Scientist: The target is a STAS/SEC14 domain-containing protein from an unclassified Hymenobacter: MNLRLLHAGPYLTTYYDSHNDWLYADWQGELTLPAAQAASLDFVRCYLHHSYPRVLNSNALVTSVSWDVTPWLAQEVLPAMEFAGVQQLAWVCAPALRGRHMAQEIANRLPHMSLTLFSDLEEAVAWLQRTRADCSSGCARPPRRPTIQAQMETAFQRLTHQVTAQQFEAKNTISY

The starting design is a 64-residue minibinder: MDLIDEYLEALKKAKTKEEMQEIYEDFIEKIESAKSDGKITDEEESEYMHLFFSALLQKYEELQ

Modelled complex:
Amino acid sequence: MNLRLLHAGPYLTTYYDSHNDWLYADWQGELTLPAAQAASLDFVRCYLHHSYPRVLNSNALVTSVSWDVTPWLAQEVLPAMEFAGVQQLAWVCAPALRGRHMAQEIANRLPHMSLTLFSDLEEAVAWLQRTRADCSSGCARPPRRPTIQAQMETAFQRLTHQVTAQQFEAKNTISY
Amino acid sequence: MDLIDEYLEALKKAKTKEEMQEIYEDFIEKIESAKSDGKITDEEESEYMHLFFSALLQKYEELQ
Repeated sequence: MNLRLLHAGPYLTTYYDSHNDWLYADWQGELTLPAAQAASLDFVRCYLHHSYPRVLNSNALVTSVSWDVTPWLAQEVLPAMEFAGVQQLAWVCAPALRGRHMAQEIANRLPHMSLTLFSDLEEAVAWLQRTRADCSSGCARPPRRPTIQAQMETAFQRLTHQVTAQQFEAKNTISY
Repeated sequence: MDLIDEYLEALKKAKTKEEMQEIYEDFIEKIESAKSDGKITDEEESEYMHLFFSALLQKYEELQ
């Protein structure tokens, strides 16, 4: 791997791997819904002006996940990533977390994305490298069409407003 | 399949995300206890997890 840092936050660090030509999303810590929502915005932002069809997503350093994080990602984030042109996602699950089954059910619902679960980062890397052949068989990645670009910008703005409103409501609920 | 039927019915009746969270936590504790006590096999655990999380995702979508 030859990693270039794109974003670093308390729950997610995102790299571009220039050797493999994929995004590496390295999650960590206790993922409450607000924490996962904030980190997901930073990740989706990487796609506003770039296309990365392959993603290495690791939860290996995640210590807990609230029950509603994975369903929320499935409803709001993963469809946006599929729309943005993500074709292959390797998801490294922490062994102590029960989210593996939920993530598998989500994978069955994404018709344009190959999502595969792993318990080991090296297996995930090997899988992504092995499946690269279909993407490299004479296909260049075309520039994103202007209509798709406009839709992506709108989707990102919508997601930003949703997350900002939910985090504001969570703070006010605790006050009352 | 008595173990899973209770939780699938509870998910059908749930009306809020808070109810879903309670059902989820009870299910996970029950399955882990049953597996630890040797009352279910690895294959039964996998089937119960599949059925429960499929229903959980469906209910989550309905409450949005």

Where do they meet?

Colleague: The binder's second and third helices face the target's loop residues W67 and R98 and helical residues including P71, W72, Q75, H101, M102, E105 and R109. All structures and outcomes here are computed predictions, with no affinity measured.

Scientist: Take Q21M, I28M and Y60M in the binder. Q21 hydrogen-bonds to the target's W67, I28 rests against R98, and Y60 touches W67, P71 and W72.

Colleague: Predicted binding is weaker, so the starting design remains the current lead. The hydrogen bond goes, M60 misses W72, and the binder's Q64 leaves Q75. Methionine may cover this ring-rich patch less well than tyrosine, though no mutation is isolated.

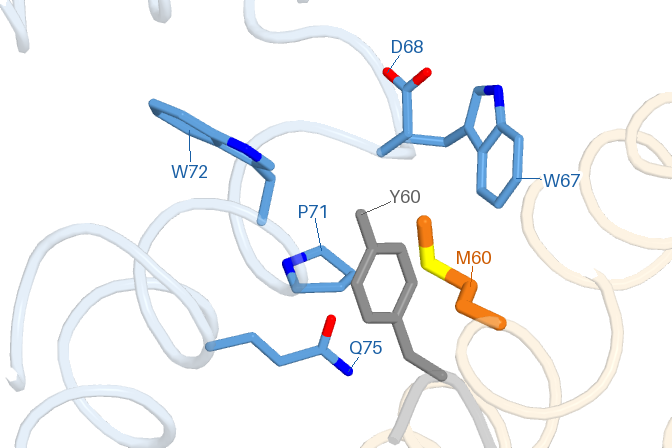
Y60M near the target's W67, P71 and W72, with the old side chain gray, the new one orange and target residues blue. Only one of the repeated predictions is pictured each time, with dashes for its possible hydrogen bonds; the description keeps to bonds found in a majority of the models.

Scientist: What about M20E? M20, in the second helix, lies against the target's W67.

Colleague: Predicted binding is far weaker, and no reliable pose emerges. Burying a charge against tryptophan is probably costly.

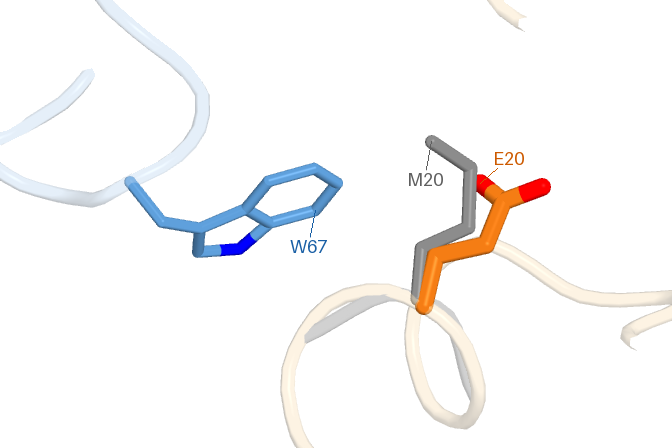
M20E overlaid on the earlier pose, beside the target's W67.

Scientist: And Q58D? Q58, in the third helix, has no lasting target contact.

Colleague: This gives stronger predicted binding and becomes the current lead. D58 forms a salt bridge with the target's R109, and the backbone of the binder's S54 hydrogen-bonds to that arginine too. The acid likely helps hold it in place.

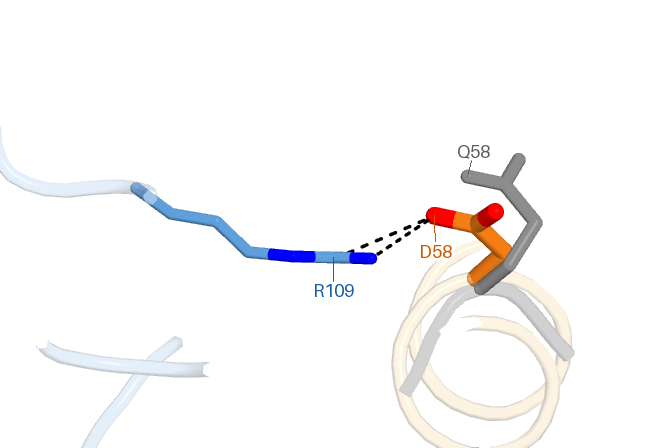
Q58D with the target's R109.

Scientist: Consider H50Y, L57I and Y60M. H50 hydrogen-bonds to the target's E105, L57 sits among P71, M102, E105 and R109, and Y60 covers W67, P71 and W72.

Colleague: The design has much weaker predicted binding and no dependable placement. Bulk at 50, branching near the backbone at 57 or the missing ring at 60 could each spoil the fit.

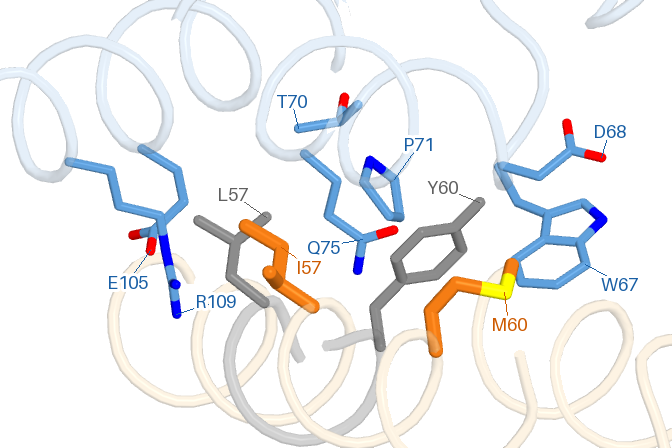
L57I and Y60M near the target's W67, P71, E105 and R109.

Scientist: How about K17E, E32Q and L57R? K17 leans on the target's W67, E32 pairs with R98, and L57 occupies that same pocket.

Colleague: Predicted binding weakens sharply, leaving the pose uncertain. Arginine at 57 would put a positive charge in a partly nonpolar pocket beside R109, a plausible cause, but the other mutations may contribute.

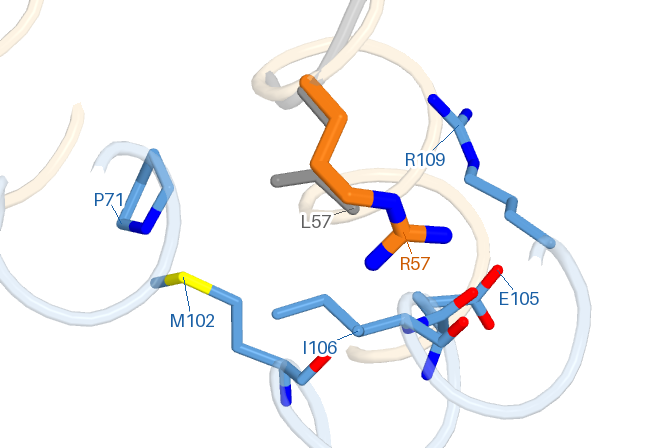
L57R overlaid on the earlier pose, among the target's P71, M102, E105, I106 and R109.

Scientist: Now M49L, F53S and E61A, all in the third helix. M49 touches the target's H101, F53 touches H101 and M102, and E61 grazes Q75.

Colleague: Predicted binding is stronger, making this the current lead. L49 keeps H101, and S53 keeps M102. The binder's S54, L56 and Y60 gain contact with E105, M102 and Q75 respectively, while H50 loosens from E105. Removing the bulky phenylalanine may let the helix settle closer, though the credit can't be divided.

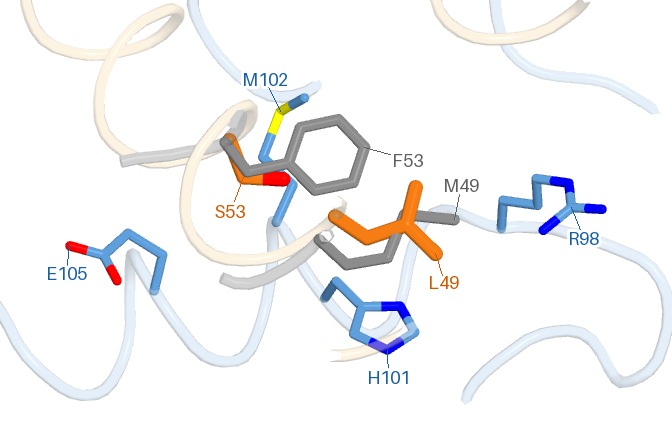
F53S and M49L near the target's H101 and M102.

Scientist: What does D2T do? D2 is in a loop, away from the target.

Colleague: It leaves predicted binding about the same. T2 makes no steady contact either, and isn't kept.

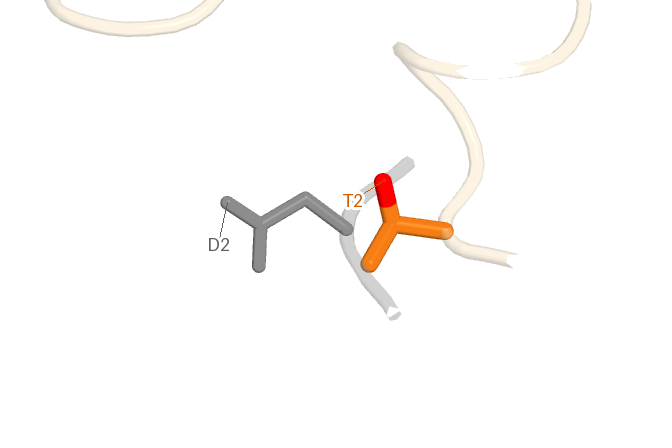
D2T, with no target residue close enough to draw.

Scientist: And A61R, where alanine just brushes the target's Q75?

Colleague: Predicted binding hardly moves. Arginine also only brushes Q75, suggesting an undemanding edge position. A61 stays.

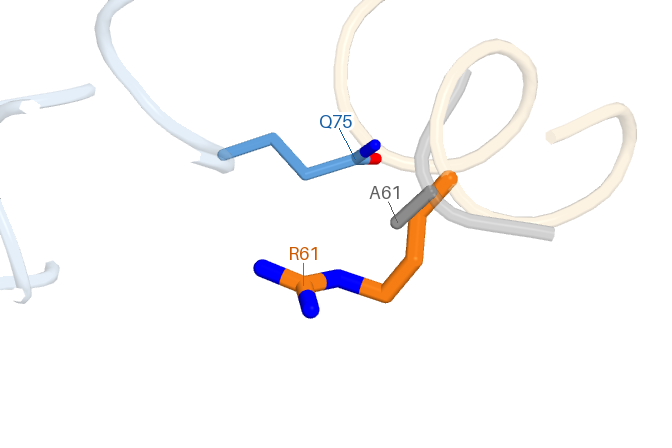
A61R beside the target's Q75.

Scientist: Take K17E, Y24D and L49V. K17 and Y24 both lie against the target's W67, and L49 against H101.

Colleague: Far weaker binding is predicted. E17 and V49 keep their partners, but D24 leaves W67 for a salt bridge with R98. The binder's E32 loses R98, and L57 loses I106. The design seems to give up aromatic packing merely to exchange one salt bridge for another.

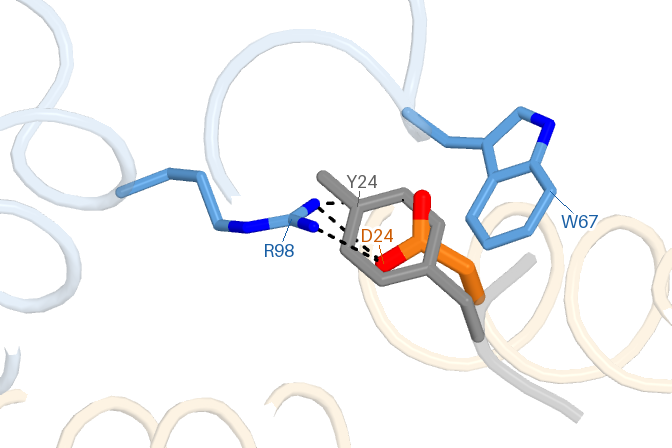
Y24D with the target's W67 and R98.

Scientist: What about E18D and H50S? E18 has no steady partner, and H50 now only skims the target's H101 and E105.

Colleague: Together they make predicted binding stronger and give us the current lead. Neither gains a contact, but the binder's S53 now hydrogen-bonds to the backbone of M102. A smaller residue at 50 might allow that approach, though E18D comes with it.

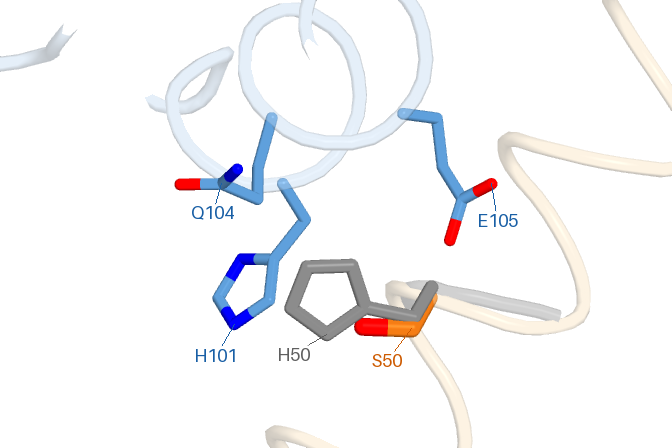
H50S near the target's H101, Q104 and E105.

Scientist: Consider K17Y, L49G, L56K and L57S. K17 touches the target's W67, L49 touches H101, L56 touches W67 and M102, and L57 meets P71, M102, E105, I106 and R109.

Colleague: Predicted binding is much weaker, with no trustworthy pose. Replacing these leucines probably strips the third helix of its nonpolar face, and glycine may also destabilize it.

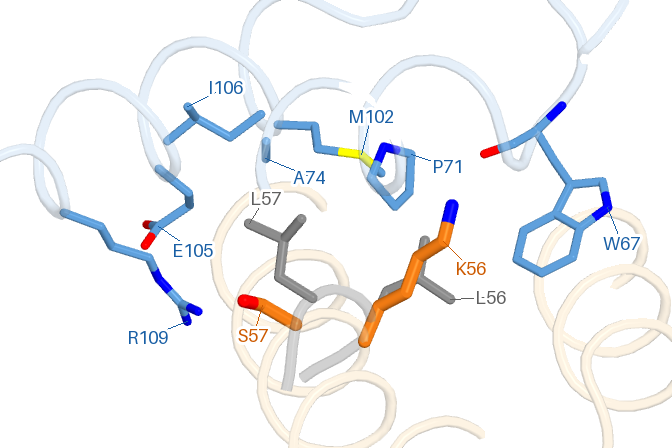
L57S and L56K overlaid on the earlier pose, near the target's W67, P71, M102 and I106.

Scientist: How about Q21R and E25N? Q21 packs against and hydrogen-bonds to the target's W67, while E25 has no regular partner.

Colleague: There is little change in predicted binding, so neither is kept. R21 still lies against W67 without the hydrogen bond, and the binder's E45 picks up a salt bridge to R98. That hydrogen bond appears dispensable, or its loss is offset.

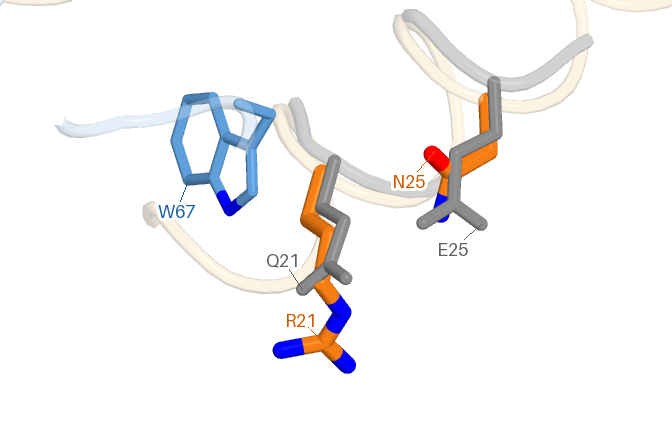
Q21R and E25N with the target's W67.

Scientist: And Y24F with E32W? Y24 rests on the target's W67, and E32 forms a salt bridge with R98.

Colleague: Predicted binding holds about level, and the current lead stands. F24 keeps W67, suggesting the hydroxyl is unnecessary. W32 only grazes R98, and the binder's I28 loses it, apparently at little net cost.

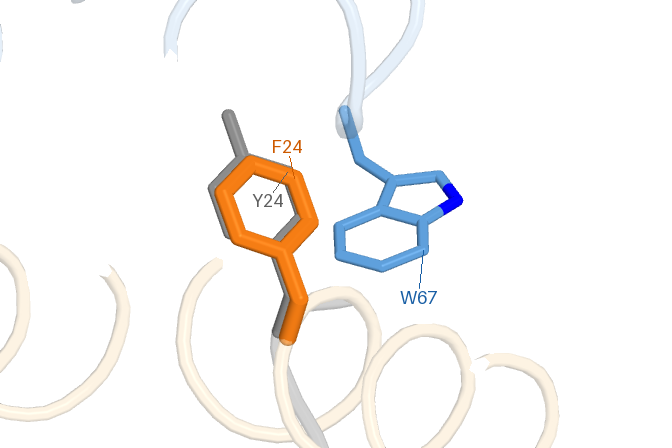
Y24F beside the target's W67.

Scientist: Take I28M, E45D, L56V and Q64S. I28 touches the target's R98, E45 has no steady contact, L56 touches W67 and M102, and Q64 touches Q75.

Colleague: The combination has stronger predicted binding and takes over as the current lead. D45 forms a salt bridge with R98, although the binder's positive K35 also ends up near that arginine. V56 retains only M102, while M28 and S64 barely reach their partners. The new charge pair may outweigh the lost packing, but it isn't tested alone.

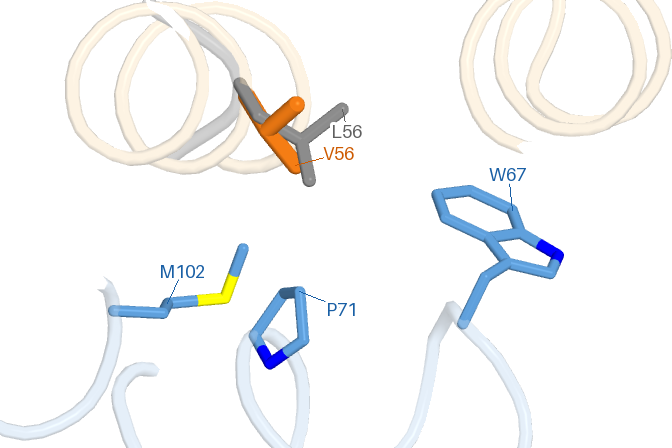
L56V near the target's W67, P71 and M102.

Scientist: What of M20L, D45Q and S46L? M20 lies against the target's W67, D45 pairs with R98, and S46 hydrogen-bonds to H101.

Colleague: Predicted binding comes out weaker. L20 keeps W67, but the bonds from 45 and 46 disappear, as does the one from S53 to the backbone of M102. Those polar losses probably outweigh gains along the second helix, where Q21 hydrogen-bonds to W67, Y24 meets M102 and M28 meets R98.

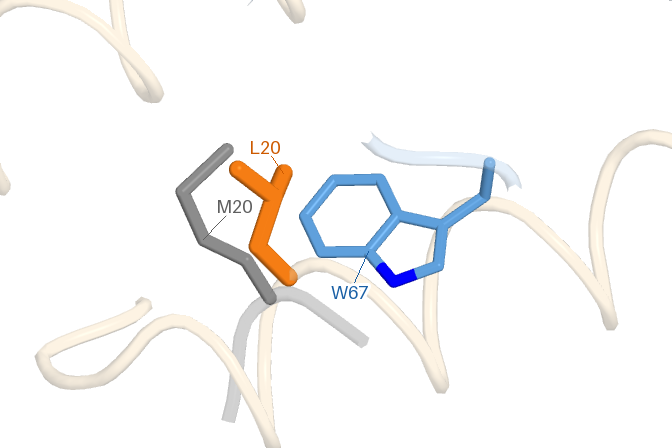
M20L beside the target's W67.

Scientist: Now E22K, Y60F and A61E. E22 has no steady partner, Y60 covers the target's W67, P71, W72 and Q75, and A61 brushes Q75.

Colleague: Predicted binding is essentially unchanged, and they aren't adopted. F60 keeps tyrosine's contacts and adds D68, while K22 and E61 gain nothing. The ring seems to be what matters at 60.

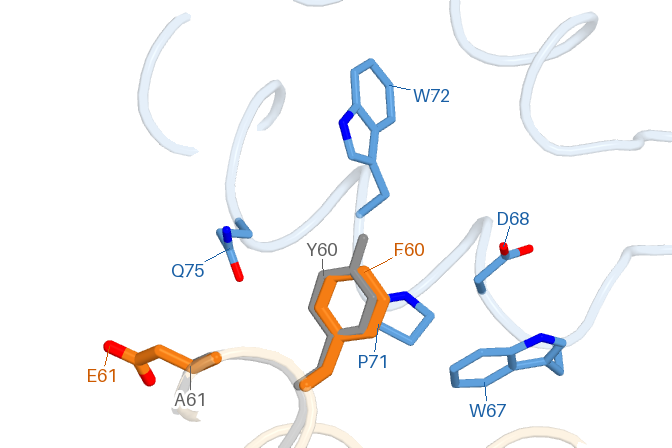
Y60F and A61E near the target's W67, D68, P71, W72 and Q75.

Scientist: And Q21E? Q21 now simply packs against the target's W67.

Colleague: Similar binding is predicted, so Q21 stays. Glutamate keeps the contact. Unlike position 20, this one tolerates an acid, perhaps because the charge can reach solvent.

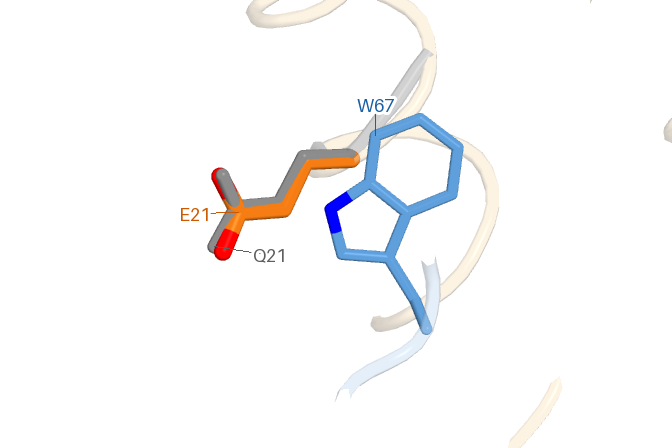
Q21E beside the target's W67.

Scientist: What about E32S, at the salt bridge with the target's R98?

Colleague: It makes little difference to predicted binding and isn't kept. S32 hydrogen-bonds to R98 instead, and the binder's D45 may supply enough negative charge.

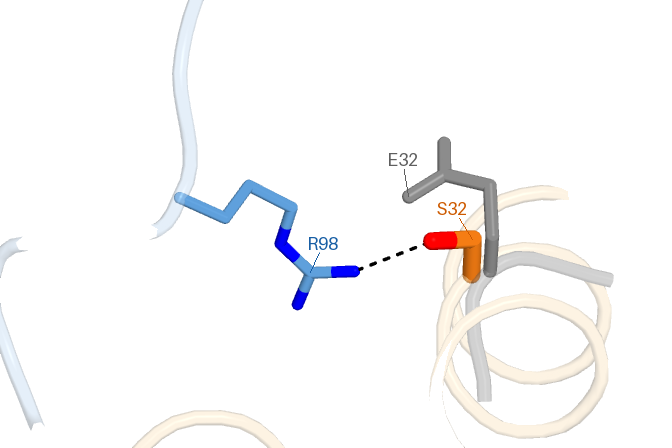
E32S with the target's R98.

Scientist: And S46T, where serine hydrogen-bonds to the target's H101?

Colleague: Predicted binding stays about the same, and S46 remains. T46 only skims H101, so that hydrogen bond alone seems to contribute little.

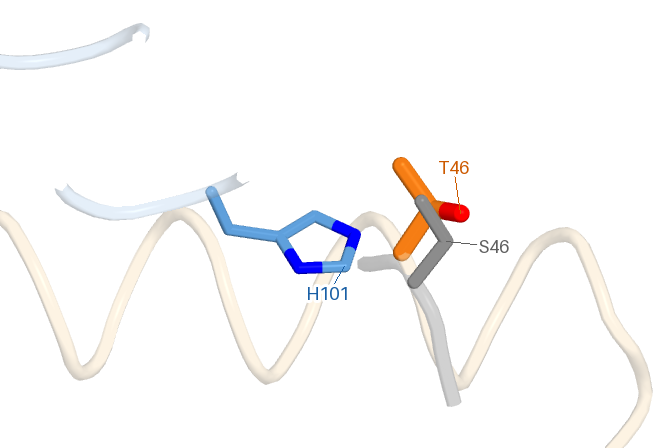
S46T beside the target's H101.

Scientist: Which design is best overall?

Colleague: The current lead, carrying E18D, I28M, E45D, M49L, H50S, F53S, L56V, Q58D, E61A and Q64S. Its predicted binding is far stronger than the starting design's, with a confidently modelled interface.

Its sequence is: MDLIDEYLEALKKAKTKDEMQEIYEDFMEKIESAKSDGKITDEEDSEYLSLFSSAVLDKYAELS

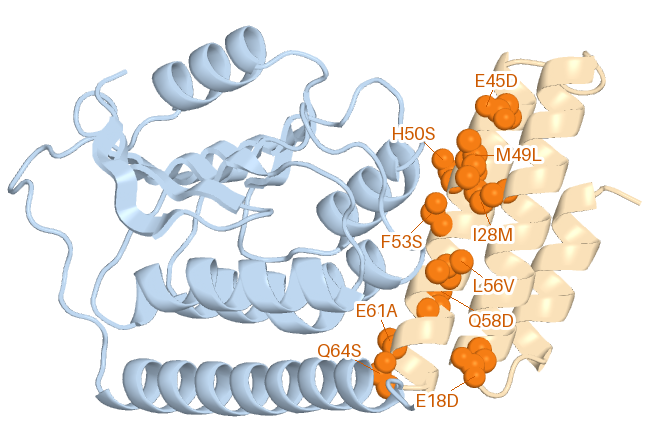
The final complex, with the target pale blue, the binder pale orange and side chains that differ from the start as orange spheres.

Scientist: So what does this target want from a binder?

Colleague: The predictions favor nonpolar cover for the target's W67, P71 and W72, from methionine at binder position 20 and aromatic rings at 24 and 60. They favor leucine at 57, in the pocket by M102 and I106, with nonpolar residues at 49 and 56. Small serines at 50 and 53 appear to suit the helix bearing H101 and M102. Acids suit the target's arginines: D58 for R109, the only gain traced to a single mutation, and probably D45 for R98. Binder positions 21, 32 and 61 are more forgiving.

The predictions argue against an acid at 20. From combined mutations, and so less certainly, they also discourage losing the rings at 24 or 60, replacing L57, or removing the charge at 45.